A binder at this site had to cover greasy side chains while satisfying the polar and charged groups scattered among them. The target was L-threonylcarbamoyladenylate synthase from a Saprospiraceae bacterium, and the site was a largely helical surface where leucine and phenylalanine lay beside asparagine, aspartate and lysine. Nothing here was made or assayed: all structures and binding effects are predictions.

Target sequence: MNDESNFNNDITHCITHLREELLILYPTDTVWGIGCDAQSEVAINKIIDLKNRPGSKSFIILVASFNDISNFAKPPSLAMLDFANKSEKPVTFILKDAKNLASQLISEDGTVAIRVPDDPFCRELLLKFGKPIVSTSANISGEFTPGLFKEISKPILKGVDYIVQFDQTNNVEKSGSRIITEDADGIIKVIRD

Starting minibinder, 63 residues: MELTKKEKEMIRAFANFMFGGNKKNPVKDLSDEYIKEVVKGIKEKGFMSEFTEEQIEKLKQYY

Computed backbone of the complex, before any changes:
Amino acid sequence: MNDESNFNNDITHCITHLREELLILYPTDTVWGIGCDAQSEVAINKIIDLKNRPGSKSFIILVASFNDISNFAKPPSLAMLDFANKSEKPVTFILKDAKNLASQLISEDGTVAIRVPDDPFCRELLLKFGKPIVSTSANISGEFTPGLFKEISKPILKGVDYIVQFDQTNNVEKSGSRIITEDADGIIKVIRD
Amino acid sequence: MELTKKEKEMIRAFANFMFGGNKKNPVKDLSDEYIKEVVKGIKEKGFMSEFTEEQIEKLKQYY
């Protein structure tokens, strides 16, 4: 199954749309995500409009590797890495000193939510795009969060510019990542399980 | 100057995410040779500030 997957055409289309400040709908190691260039204020505003997203919610930023995080924020502490190493779920880090990202992604305290995805599709997409990608759930804000592609509503499907064809028939129900932060005392806090 | 369990866990976590270690089946026996390689990576990536001065003195034996 894994070695027989072919998403090269999807990757090519995704990169074209990302470079044009357009929206993609793509599978991740968590739920399907709406994505755009994380350095494009224009594209992020399109996501905000599509989702009717209130300004109080954070976006998640995908990067290709843990070594790339320092380009966009203070790297995760060793305590955060130890937590992620022991976690059964994908982990998103709330990190300080956000930089080189569109301003809509940065919280008032200068933090940003970053994840390094562990699936072959996202790893290839991020490596070839060479820039961070926004990830947010594929639903209108306040509505049900889809765990499967078939649960994604028509307004979302019509509102994105490219829909990845790979993995649409996957019936394994998925949920969002675990989100963690580190407080001033170095204690890891889970803010979303 | 032996590394504590906690210090070994920090080294394993760094290796698994930053140095290409085996996340699913972590190395049970951290050989001195492997620790030297990981400590080199910790230094190069700027993670030495995560350690106390006492811990840094322990890690210097692996330089």

The binder's first helix lay across target F66, L78, L81, D82 and N85, while a later loop met S77 and L78. Edits always refer to the binder, and residues numbered above 63 belong to the target.

The first design made E50L in that loop, where the glutamate touched target S77 and L78 and hydrogen-bonded to the L78 backbone. Predicted binding was far weaker, with no reliable placement of the binder. Leucine's side chain cannot hydrogen-bond, so a polar anchor had probably been removed.

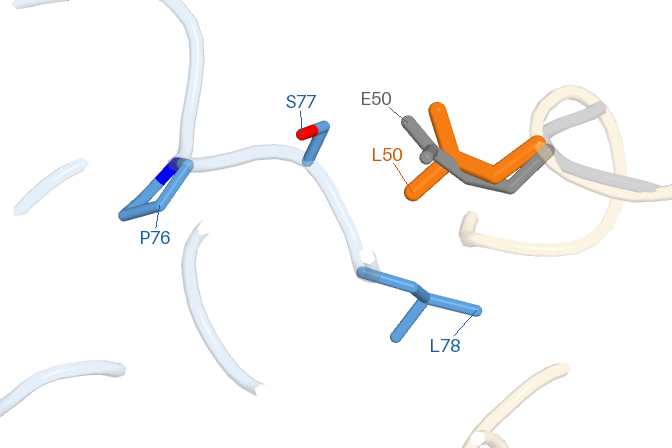
E50L overlaid on the earlier pose near target P76, S77 and L78, with the old side chain gray, the new one orange and target residues blue. Here and below, any dashes link polar atoms that lie close in one sampled model; the text goes by what most predictions agree on, which may be fewer bonds.

F14T changed a first-helix phenylalanine that rested against target L78. The predicted loss was large, and the complex became uncertain. Threonine is small and a poor helix former, either of which may have mattered.

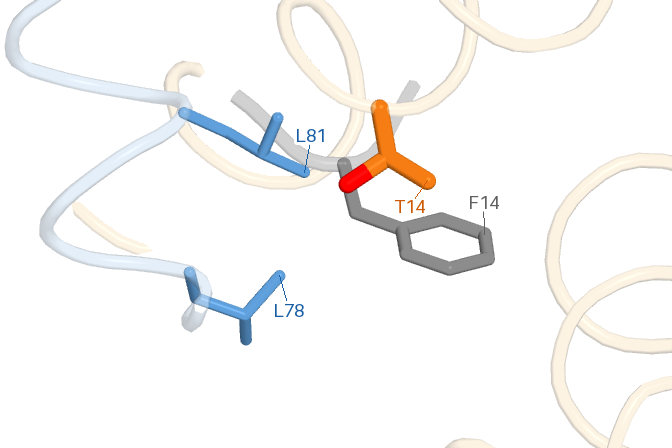
F14T beside target L78 and L81.

F14Y added a hydroxyl to the same L78-contacting ring. It too was expected to hurt badly, leaving no dependable binding mode. The ring's surroundings may have had no room or partner for a polar tip.

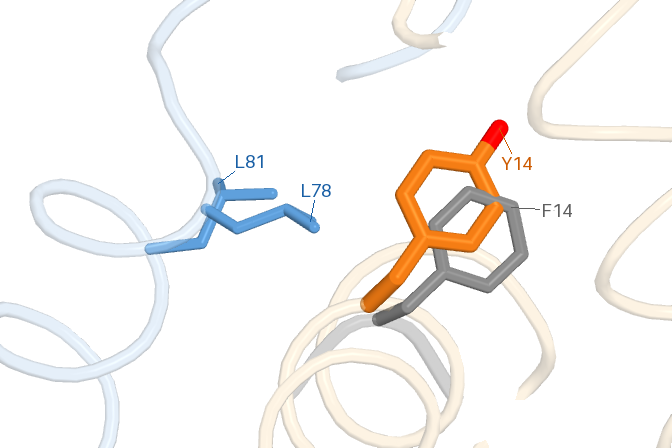
F14Y with target L78 and L81.

One turn along the helix, F17L replaced a ring that spanned target F66, L81, A84 and N85. This design underperformed severely in silico and did not dock convincingly. Leucine presumably covered too little of the patch in this setting.

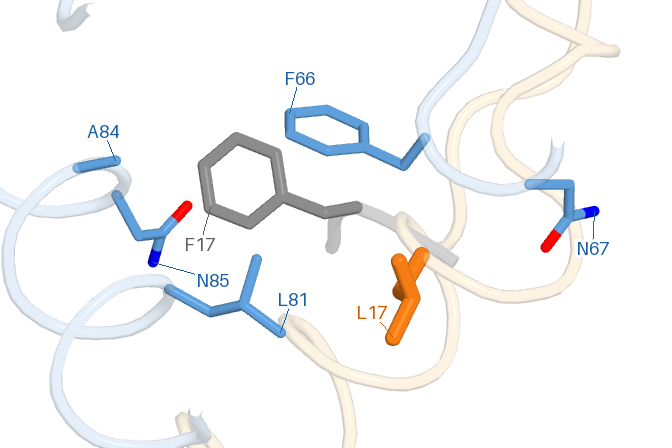
F17L among target F66, N67, L81, A84 and N85.

F47Y altered a loop phenylalanine that touched target L78. The edit was predicted to be advantageous, and the design became the current lead. Tyrosine kept L78, reached S77 and hydrogen-bonded to the P76 backbone. Its hydroxyl likely secured the loop without sacrificing the ring's nonpolar contact.

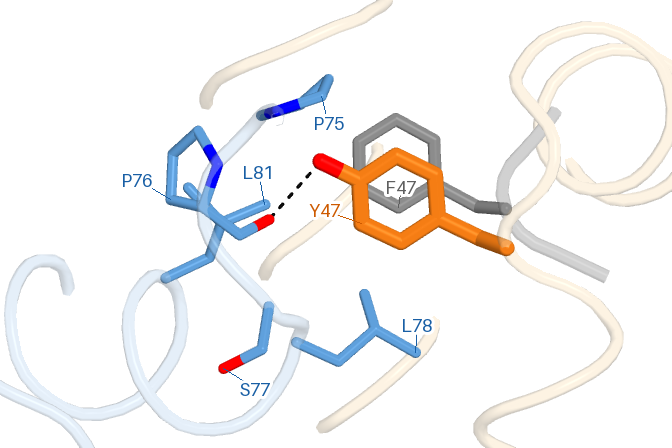
F47Y alongside target P75, P76, S77, L78 and L81.

Y47R then exchanged that tyrosine, with its P76 bond and its S77 and L78 contacts, for arginine. A large predicted loss followed, with no trustworthy pose. Arginine can donate hydrogen bonds, but its flexible, charged side chain was probably a poor substitute for a ring against leucine.

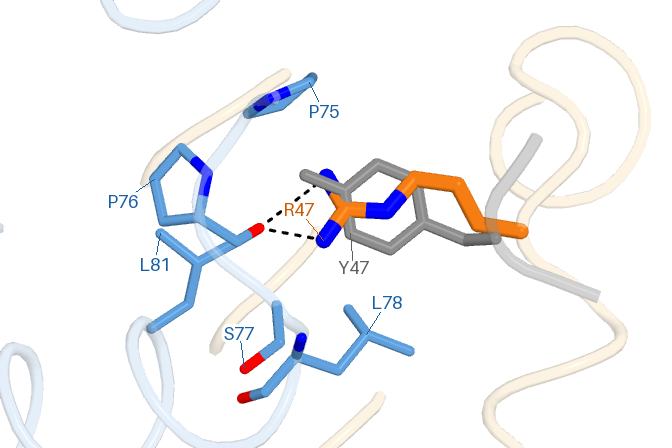
Y47R near target P76, S77 and L78.

The next design combined E9Y and K23T. In the first helix, E9 formed a salt bridge with target K86 but sat near the like-charged D82. Loop residue K23 hydrogen-bonded to the A84 and S87 backbones and touched N85. The pair was predicted to be highly damaging, and the binder's position was unresolved. Losing either set of polar interactions could have been responsible.

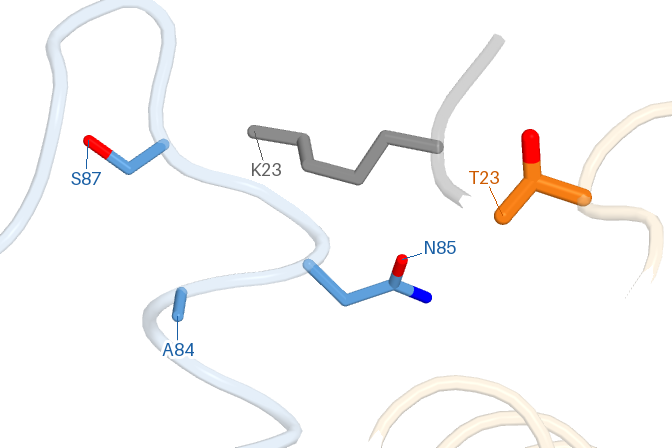
K23T superimposed on the earlier pose, with target A84, N85 and S87.

F14L put an aliphatic side chain in place of the ring next to target L78. Binding was predicted to be much weaker, without a credible complex. Since threonine, tyrosine and leucine had all fared badly, the position seemed to require phenylalanine's particular shape and nonpolar character.

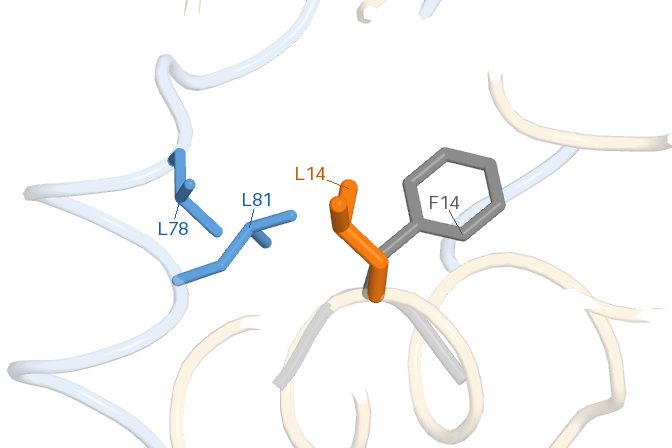
F14L next to target L78 and L81.

In the second helix, K45E reversed the charge of a lysine hydrogen-bonded to target N67. The design underperformed the current lead in silico. Glutamate only grazed N67, and binder M18 lost its backbone hydrogen bond to that residue, although binder N16 gained contact with N85. The lysine's donor group had probably helped hold this edge together.

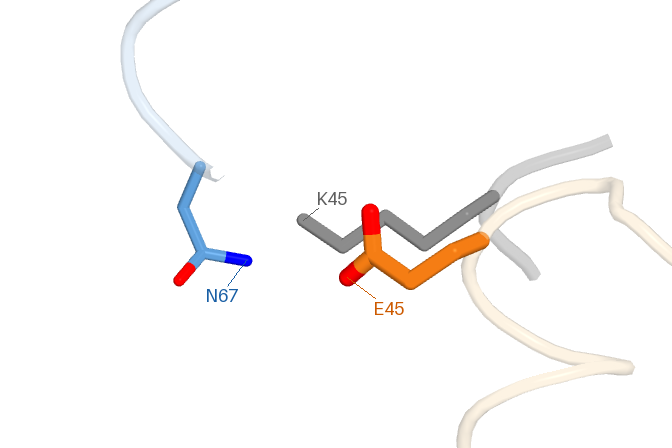
K45E and target N67.

K24P changed a loop lysine that had no persistent contact with the target. It was expected to hurt greatly, and no clear docking emerged. Contacts did not explain this, but proline may have distorted the loop carrying K23.

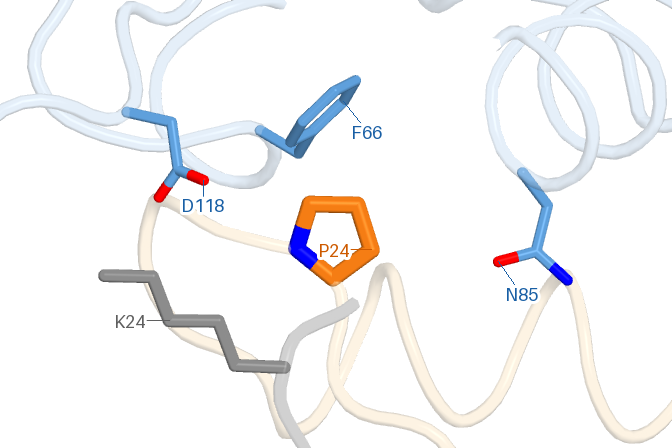
K24P laid over the earlier pose, with target F66, N85 and D118.

A13G removed the first-helix methyl group that nestled against target L81 and D82. The result was a large predicted loss and an ill-defined complex. Glycine would both leave a gap and loosen the helix.

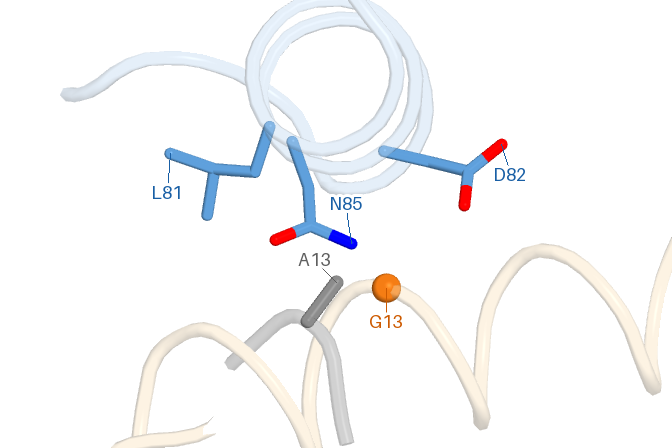
A13G facing target L81, D82 and N85.

F17M and K23R came together, replacing the ring on target F66, L81, A84 and N85 and the lysine bonded to the A84 and S87 backbones. Predicted binding was weaker. Methionine kept the ring's partners, while arginine kept the S87 bond and formed a salt bridge with D118 but left A84 and N85. Elsewhere, binder M18 gained L81, A13 lost it, and N16 gained contact with N85. The new salt bridge apparently did not offset the other changes, though neither edit could be blamed alone.

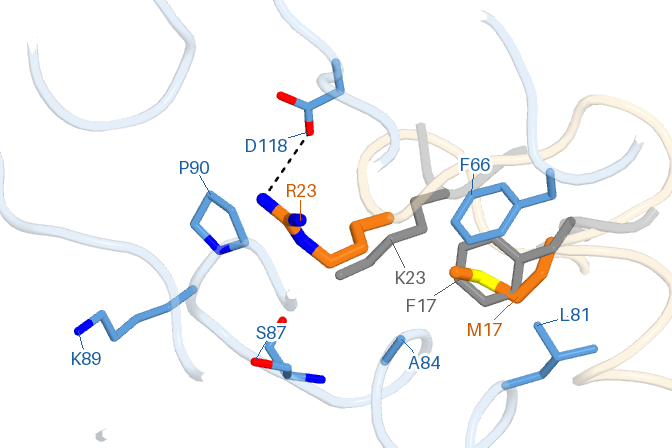
F17M and K23R with target F66, L81, A84, S87 and D118.

Another design paired N16S with K24E. First-helix N16 hydrogen-bonded to target N85, whereas K24 had no lasting partner. Together they were predicted to be very damaging, and the pose was unreliable. Serine may have been too short to reach N85, but the charge reversal could also have contributed.

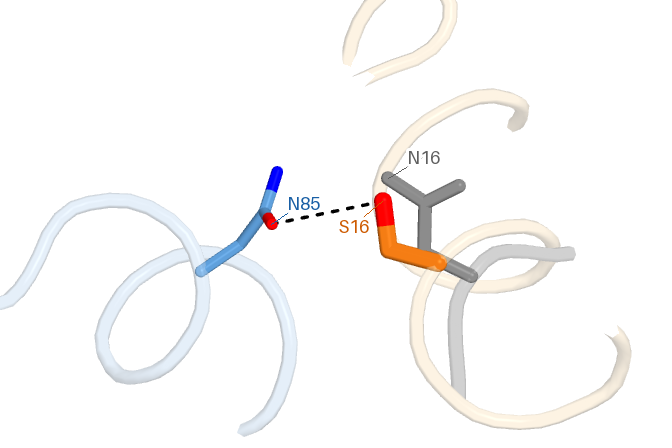
N16S opposite target N85.

A13V and F14G changed the alanine against target L81 and D82 and the phenylalanine against L78. The design fell far below the current lead in silico, with no settled arrangement. Removing the ring fitted the earlier losses at position 14, so valine's own effect remained unknown.

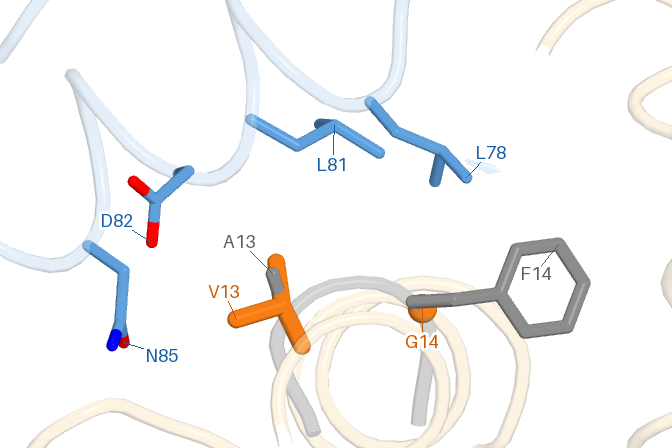
A13V and F14G near target L78, L81, D82 and N85.

K45F replaced the lysine hydrogen-bonded to target N67 with a ring. The edit was expected to hurt. Phenylalanine lay against N67 without bonding to it. As with glutamate, the missing hydrogen-bond donor was the likely cost.

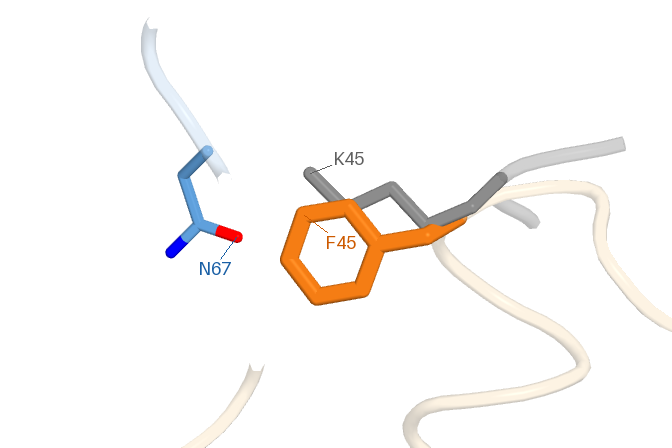
K45F beside target N67.

F17L and M18Y changed neighbours in the first helix. F17 covered target F66, L81, A84 and N85, while M18 touched F66 and made a backbone hydrogen bond to N67. The combination was a predicted gain and became the current lead, retaining Y47. Leucine contacted F66 and L81, and tyrosine contacted F66, N67 and L81. Binder A13 gained N85, while F14 lost L78.

F17L alone had been a large predicted loss, so the new ring at 18 may have compensated for the smaller residue at 17. However, M18Y was never tried alone, and the earlier design also lacked Y47.

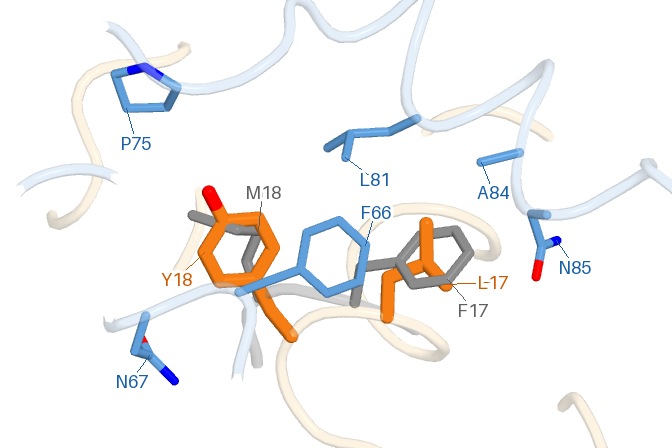
F17L and M18Y among target F66, N67, L81, A84 and N85.

M10L edited a first-helix methionine touching target L78. Predicted binding was stronger, making this the current lead. Leucine kept L78 and added D82, while binder N22 gained contacts with F66 and V116 and a hydrogen bond to the V116 backbone. The less flexible leucine may have seated the helix better, with effects reaching the following loop.

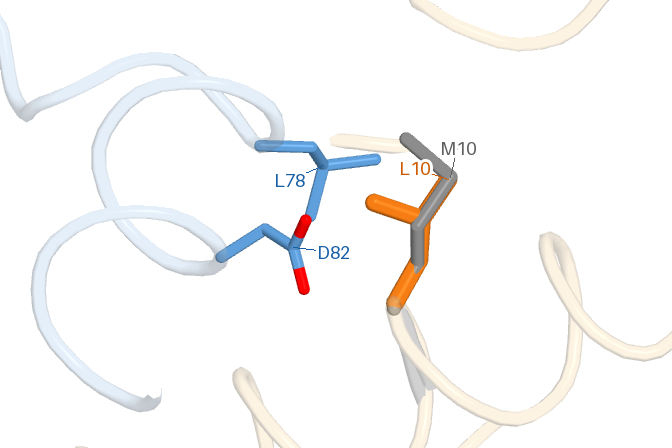
M10L with target L78 and D82.

L17E placed a carboxylate where leucine met target F66 and L81. It was predicted to be severely damaging, and no convincing complex remained. Burying a charge against those nonpolar side chains was probably too costly.

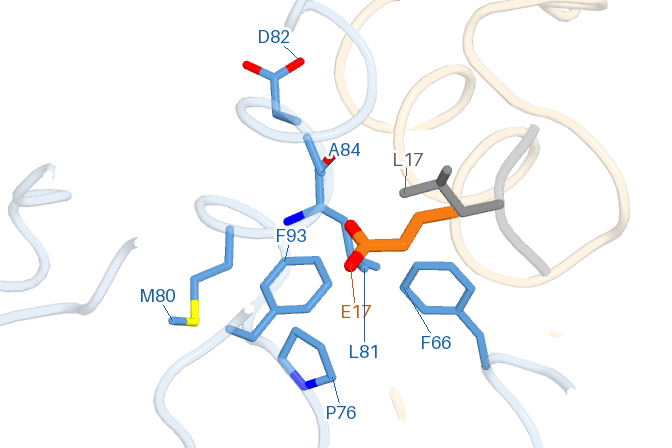
L17E overlaid on the earlier pose, near target F66, L81, D82 and A84.

The best design carried M10L, F17L, M18Y and F47Y. It far outperformed the start in silico, and its interface was modelled with confidence.

Final sequence: MELTKKEKELIRAFANLYFGGNKKNPVKDLSDEYIKEVVKGIKEKGYMSEFTEEQIEKLKQYY

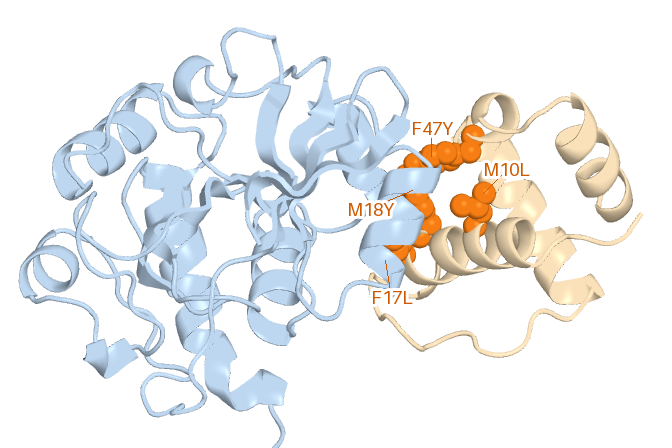
The whole final complex, with the target pale blue, the binder pale orange and side chains that differ from the start as orange spheres.

Overall, the predictions favored nonpolar cover for target F66, L78 and L81, bordered by hydrogen bonds. On the binder, that meant leucine at 10, alanine at 13, and leucine at 17 together with tyrosine at 18. Phenylalanine remained preferred at 14, perhaps to support the binder's own fold, since it no longer contacted the target steadily. At the border, the favored groups were a tyrosine at 47 reaching the P76 backbone, a glutamate at 50 for the L78 backbone and a lysine at 45 for N67. E9 and N16 kept their links to K86 and N85, though their value was never isolated.

The predictions argued against charge at 17 or 47, glycine at 13, proline at 24, shrinking residue 17 on its own, and trading the hydrogen bonds at 45 or 50 for nonpolar bulk.